User: The target is the molybdopterin synthase sulfur carrier subunit from Synechococcus: MTTATVRVLLFGRLREEHGWRERRVELPRPATTAAQLQEALGIHCPGLRWAVNQDFAPPDHLLQPDDELAFLPPITGG

The starting binder is a nanobody: EVQLVESGGGLVQAGGSLRLSCVASGITIESDLLAWYRQPPGNERDWVATIHRGGTTYADSVKGRFTVSRDNAKNTLYLQMNSLEPEDTATYYCWDITNQIWGQGTLVTVSS

Modelled complex:
């Protein structure tokens, strides 16, 4: 059976911290929110924003098959 | 052949401890993003803990009681479960997120 997957993108410091920038990830349960997938991926980032298919989304946004989920850390000035 | 095999489950009284193992073969898990999930009887899988290159994270319900670790020499992921409660009863699965592979699960039953 084909399992639903989404394309996950990391930006900013998350790339260095986690060691990757893009990954296709299976949804661990049929109803998985953006925040739940963030938990599964071990991403902890105060001030984090989420984007689904290039539009900002709330953490409780329910992911759909083939969604593009981006984790956007807050901008840190020099 | 690539697979993850969980073991160490069983029947334990409340307050007890168990250590689960997830042994990988056909792949090396040293740098992998790895998670433990659990599925209580009749319920959906719930996230338990994740280990990544920067550290570990835990579900609030297990924080302080469960510890995830990795032994690269044995190519094995562990879950040390202390102060077990009946609510911890579930089938526990390891998930290699990097390689998108799940284990078959090991049953933990916590009796009161």
């Amino acid at each position: 059976m084909t399992t639903a997957t989404v394309r996950v993108l990391l930006f900013g410091r998350l790339r260095e911290e986690h060691g990757w920038r893009e990954r296709r990830v299976e949804l661990p349960r049929p109803a998985t929110t953006a925040a739940q997938l963030q938990e599964a991926l071990g991403i902890h980032c105060p001030g984090l924003r989420w984007a689904v298919n290039q539009d900002f989304a709330p953490p409780d946004h329910l992911l759909q098959p083939d969604d593009e989920l981006a984790f956007l850390p807050p901008i840190t000035g020099g | 052949e690539v697979q993850l095999v969980e073991s160490g489950g069983g029947l334990v009284q409340a307050g007890g401890s168990l250590r689960l193992s997830c042994v990988a073969s056909g792949i090396t898990i040293e740098s992998d993003l790895l998670a433990w999930y659990r599925q209580p009887p009749g319920n959906e899988r719930d996230w338990v803990a994740t280990i990544h290159r920067g550290g570990t994270t835990y579900a609030d319900s297990v924080k302080g009681r469960f510890t995830v670790s990795r032994d690269n020499a044995k190519n094995t992921l562990y879950l040390q479960m202390n102060s077990l409660e009946p609510e911890d009863t579930a089938t526990y699965y390891c998930w290699d997120i990097t390689n998108q592979i799940w284990g078959q699960g090991t049953l933990v039953t916590v009796s009161s």

Where does it sit?

Expert: It covers the target's helical residues Glu17, His18 and Glu39 to Leu41, the adjoining loops, and a stretch from Arg23 to Arg29. Numbering is sequential along each chain, not by an antibody scheme.

The binder's CDR2 hydrogen-bonds to the target backbone, Thr50 to Ala40 and His52 to Gly42. Leu33 in CDR1 and Ile97 in CDR3 rest on target Leu41, while Trp95 and Gln100 in CDR3 lie along target Val25 and Glu26. From the framework, Tyr37 and Trp102 meet target Pro28, and Asp46 forms a salt bridge with target Arg29.

All structures and outcomes here are computed, not measured, with each effect drawn from a comparison of predicted interfaces.

User: The first step combines G54A and Q100N. Is this variant going to bind worse than the incumbent, the best design so far?

Expert: Yes, it is predicted to bind far worse. Binder Gly54 only grazes target Glu17, but Gln100 lies against target Val25 and Glu26 and hydrogen-bonds to the Glu26 backbone. The shorter asparagine might miss that bond, but the variant has no reliable pose to show which mutation matters.

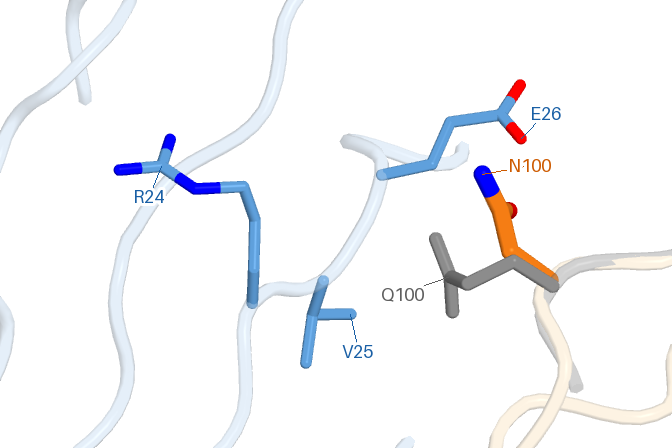
Q100N overlaid on the earlier design's pose near target Arg24, Val25 and Glu26, with the old side chain gray, the new one orange and target residues blue. Here and below, any dashes link polar atoms that lie close in one sampled model; a bond that most other predictions lack is treated as absent in the text.

User: Might G54A with T98N be expected to bind more poorly?

Expert: No, predicted binding is similar, and the starting design stays. Binder Ala54 grazes target Glu17 as glycine does. In CDR3, Thr98 rests on target Arg23, which Asn98 hardly reaches, and Trp95 loses target Val25. Those contacts appear dispensable.

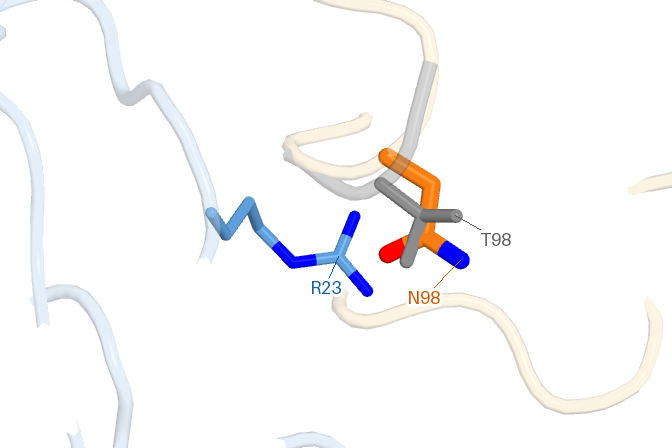
T98N beside target Arg23.

User: My colleague thinks L33I with G54V binds more poorly than the incumbent. Is that true?

Expert: No, it is predicted to bind more strongly and becomes the incumbent. Binder Ile33 keeps leucine's contact with target Leu41 and adds Trp20. Val54 settles against target Glu17 and His18, and neighbouring Arg53 gains a hydrogen bond to the Glu17 backbone. Both branched side chains plausibly fill the surface better, though neither can take the credit alone.

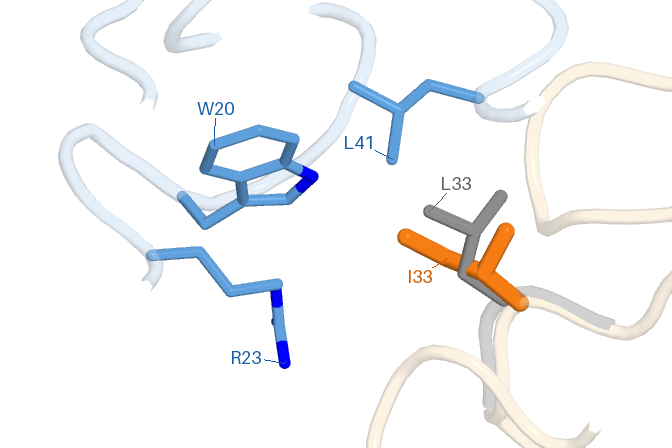
L33I among target Trp20, Arg23 and Leu41.

User: Does adding H52L and R53Q make it bind less well?

Expert: Yes, much less well in the prediction, which finds no dependable pose. In the incumbent, His52 bonds to the backbone of target Gly42, and Arg53 to that of Glu17 while lying over His18 and Gly19. Leucine's side chain cannot hydrogen-bond, and glutamine gives up charge and reach, so either could loosen CDR2.

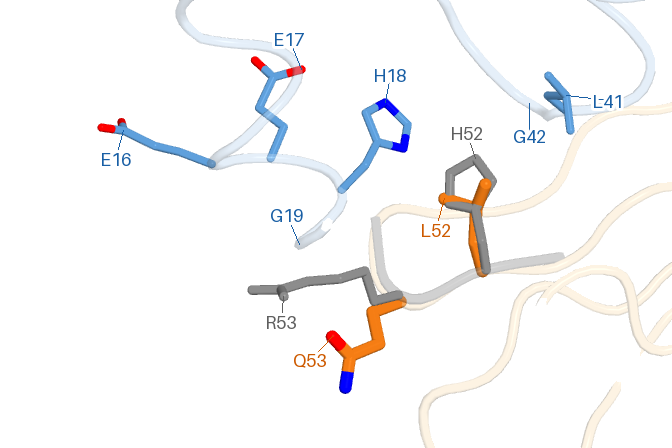
H52L and R53Q with target Glu16 to Gly19, Leu41 and Gly42.

User: Is the I97F and Q100M variant going to bind worse?

Expert: Yes, far worse as modelled, with no clear placement. Binder Ile97 fits against target Ala40 and Leu41, where a phenyl ring may be too bulky. Methionine resembles Gln100 in length but lacks the amide suited to bonding with the backbone of target Glu26.

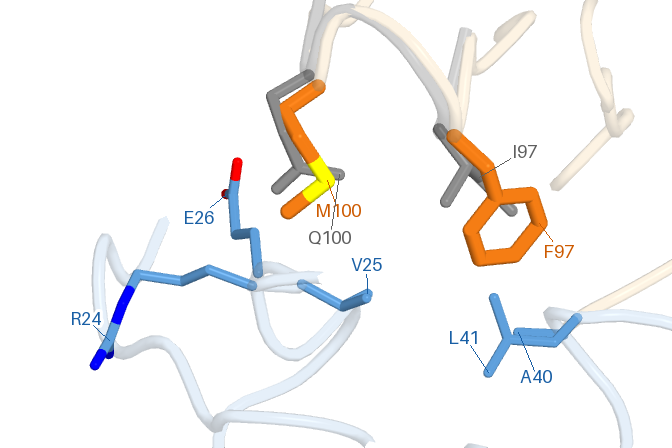
I97F and Q100M on the earlier design's pose, near target Val25, Glu26, Ala40 and Leu41.

User: Might I33D with T50M be expected to bind more poorly?

Expert: Yes, much poorer binding is expected, and the pose is uncertain. Aspartate would put a charge where binder Ile33 meets the hydrophobic Trp20 and Leu41 of the target. Methionine removes the Thr50 hydroxyl, the likely partner of the target's Ala40 backbone. Either could be costly.

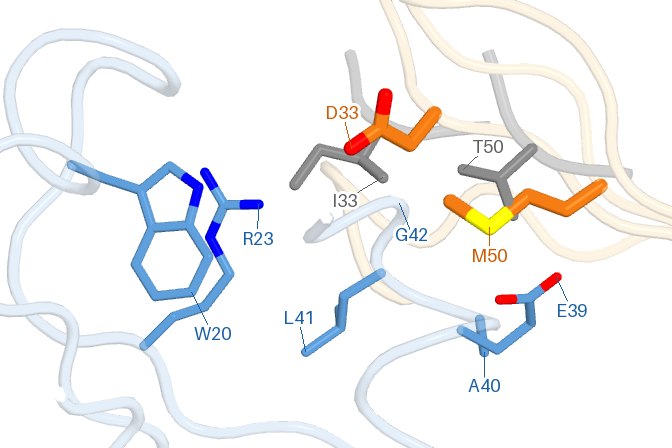
T50M and I33D with target Trp20, Arg23 and Glu39 to Gly42.

User: Is my colleague right that T50V with H52V weakens binding?

Expert: Yes, the prediction agrees, by a wide margin, and offers no trustworthy pose. Binder Thr50 and His52 bond to the target backbone at Ala40 and Gly42. Valine mimics threonine's shape, but its side chain can supply neither bond, which suggests that this patch needs polar partners.

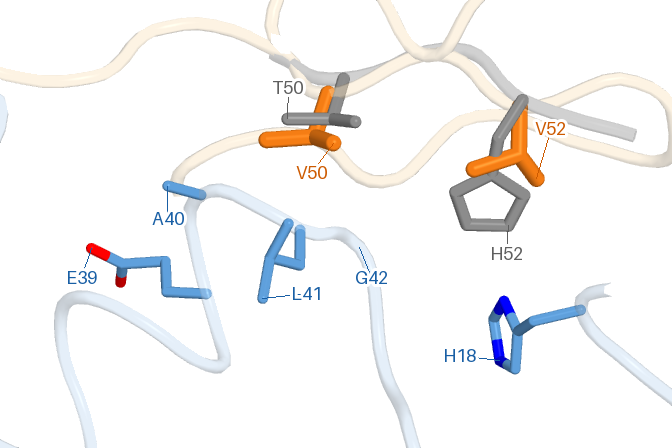
H52V and T50V on the earlier design's pose, near target His18 and Glu39 to Gly42.

User: Does I33V with T57W bind less well than the incumbent?

Expert: Yes, predicted binding falls sharply, leaving no settled pose. Valine is a carbon shorter than binder Ile33 and may not span target Trp20 and Leu41. Thr57 in CDR2 sits against target Gly42, where tryptophan could prevent a close approach.

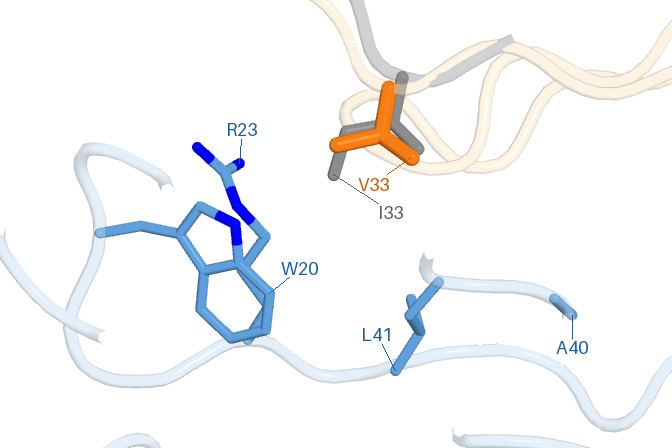
I33V with target Trp20, Arg23, Ala40 and Leu41.

User: Is T50P with R53I going to bind worse?

Expert: Yes, far worse by prediction, with no convincing arrangement. Binder Thr50 and Arg53 bond to the target backbone at Ala40 and Glu17. Proline lacks the hydroxyl and may distort the binder's strand, while isoleucine probably cannot match arginine's reach across target His18 and Gly19.

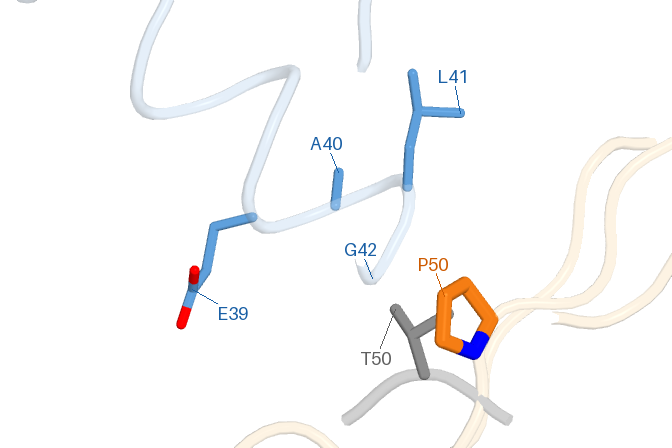
T50P beside target Glu39 to Gly42.

User: Might T50V with W95Y be expected to bind more poorly?

Expert: Yes, a large loss is expected, and the new contacts are unresolved. Binder position 50 again loses its hydroxyl, while tyrosine offers a smaller ring where Trp95 covers target Val25, Glu26 and Pro28. Thr50 looks increasingly important, although a second mutation clouds each comparison.

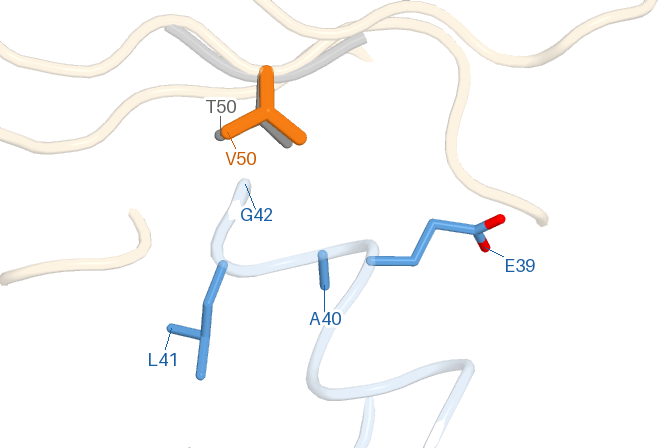
T50V on the earlier design's pose, beside target Glu39 to Gly42.

User: My colleague expects poorer binding from V54H with T98R. What is your view?

Expert: The prediction supports your colleague: binding is far poorer, without a reliable pose. Histidine may not fit where binder Val54 meets target Glu17 and His18. Binder Thr98 only brushes target Arg23, and an arginine there could bring like charges together.

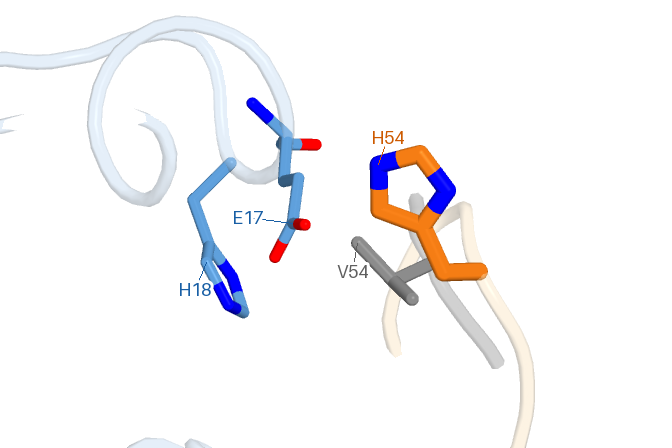
V54H on the earlier design's pose, beside target Glu17 and His18.

User: Does H52N with Q100N bind less well than the incumbent?

Expert: No, it is predicted to bind better, and both mutations carry forward. Binder Asn52 gives up histidine's packing against target His18 and Gly42 but bonds to the backbone of Leu41 as well as Gly42, and Thr50 gains contact with Leu41. Binder Asn100 leaves target Val25 and bonds to the Glu26 side chain instead of its backbone. Trp95 also loses Val25.

Short amides seem to suit these polar groups, though their contributions cannot be separated. Q100N also appears in the first step, so its effect may depend on context; the contacts do not explain that earlier loss.

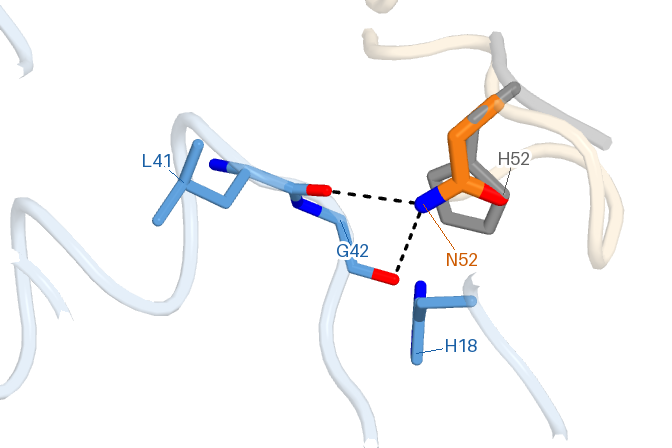
H52N with target His18, Leu41 and Gly42.

User: Is I29L with N100S going to bind worse?

Expert: No, about equally as modelled, so the incumbent stays. Position 29 in CDR1 makes no lasting target contact with either residue. Binder Ser100 keeps a hydrogen bond to target Glu26 without asparagine's packing, and Arg53 loses target Gly19. A small polar side chain may be enough at position 100.

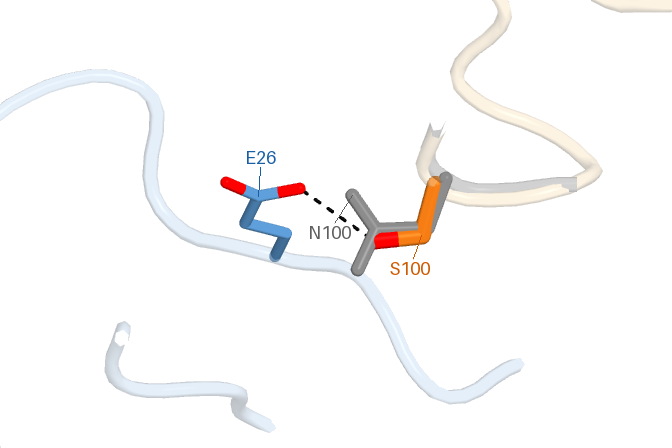
N100S beside target Glu26.

User: Might I33V with V54E be expected to bind more poorly?

Expert: Yes, far poorer binding is expected, with no dependable pose. Shortening binder Ile33 may weaken its hold on target Trp20 and Leu41. Replacing Val54 with glutamate would set a negative charge beside target Glu17, where repulsion is plausible.

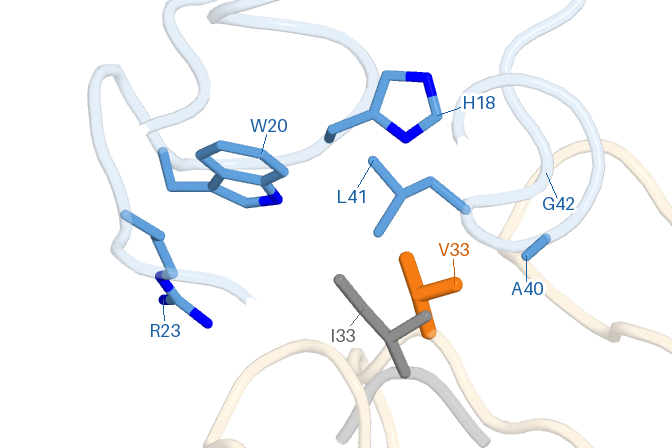
I33V among target His18, Trp20, Arg23 and Ala40 to Gly42.

User: Is it true, as my colleague thinks, that E30S with L34V binds more poorly?

Expert: No, computed binding is comparable, and neither mutation is kept. These CDR1 positions have no consistent contact with the target before or after, which probably explains the tolerance.

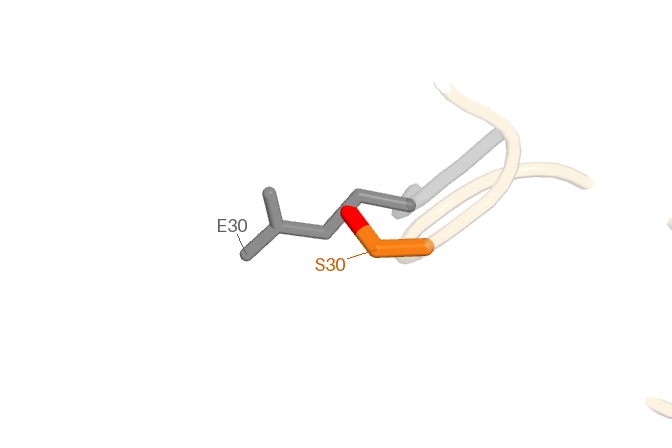
E30S, with no target residue close enough to be drawn.

User: Does I33P with N100Q bind less well than the incumbent?

Expert: Yes, far less well by prediction. Binder Pro33 loses target Trp20 and only skims Leu41 and Arg23, while Gln100 touches target Glu26 without a hydrogen bond. New contacts from binder Arg53, Ile97 and Thr98 to target Glu17, Val25 and Arg23, respectively, do not compensate. Since earlier incumbents carry Gln100, proline seems the likelier cause.

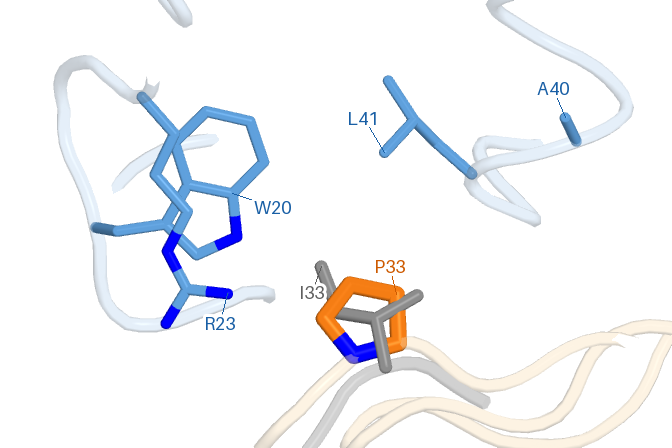
I33P with target Trp20, Arg23, Ala40 and Leu41.

User: Is T50F with N52Q going to bind worse?

Expert: Yes, it is predicted to be much worse, with no clear pose. Binder Thr50 and Asn52 hold the target backbone from Ala40 to Gly42. Phenylalanine swaps a hydroxyl for bulk, and glutamine's extra carbon may push the amide out of position.

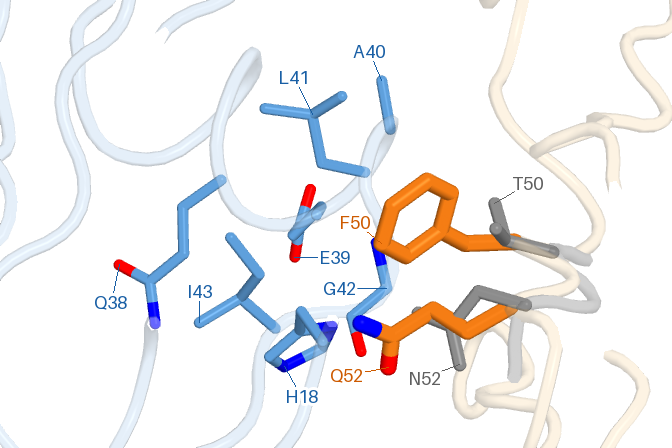
T50F and N52Q on the earlier design's pose, near target His18 and Gln38 to Ile43.

User: Might T50W with V54H be expected to bind more poorly?

Expert: Yes, a steep drop is expected, and the placement is uncertain. Tryptophan probably cannot fit where binder Thr50 nestles against target Ala40, Leu41 and Gly42, and histidine may disturb Val54's fit against target Glu17 and His18.

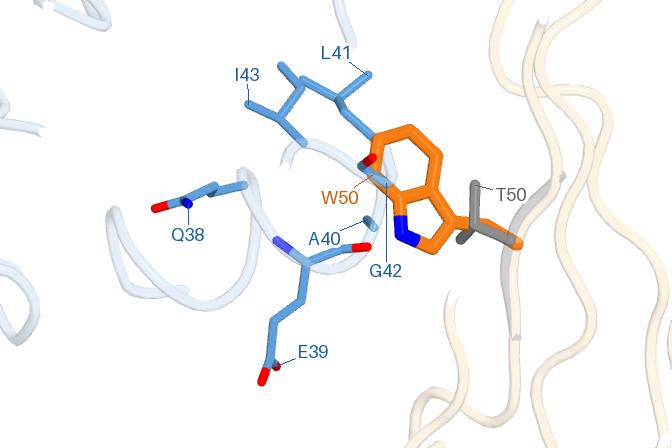
T50W on the earlier design's pose, beside target Gln38 to Ile43.

User: Which design is best overall?

Expert: The incumbent carrying L33I, H52N, G54V and Q100N, which is predicted to bind far better than the start, with a confidently modelled interface: EVQLVESGGGLVQAGGSLRLSCVASGITIESDILAWYRQPPGNERDWVATINRVGTTYADSVKGRFTVSRDNAKNTLYLQMNSLEPEDTATYYCWDITNNIWGQGTLVTVSS

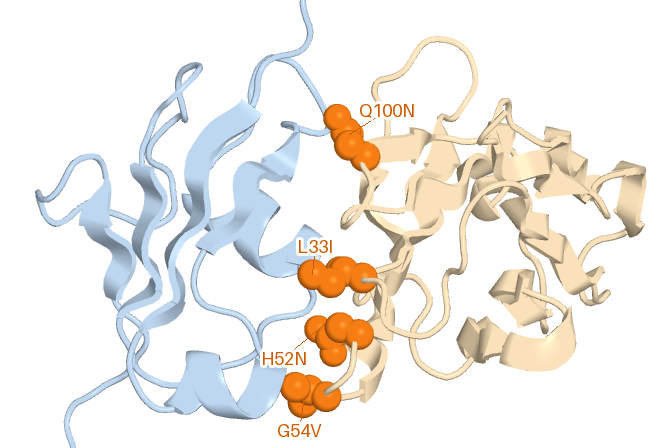
The final complex, with the target pale blue, the binder pale orange and side chains that differ from the start as orange spheres.

User: What does this target want from a binder?

Expert: The predictions favor compact polar side chains against the target backbone from Ala40 to Gly42, supplied by binder Thr50 and Asn52. They favor aliphatic packing from Ile33 on target Trp20 and Leu41, and from Val54 on target Glu17 and His18, with Arg53 bonding to the Glu17 backbone. At binder position 100, a small hydrogen-bonding residue, asparagine or serine, suits target Glu26. The best design also retains Tyr37, Trp95 and Trp102 around target Pro28, Ile97 on target Ala40, and Asp46 paired with target Arg29, although no step tests the framework contacts.

Because the mutations come in pairs, what to avoid is an inference. On the binder, the predictions disfavor replacing Thr50, putting aliphatic residues or glutamine at 52, giving up Arg53, using aspartate, valine or proline at 33, and placing histidine or glutamate at 54.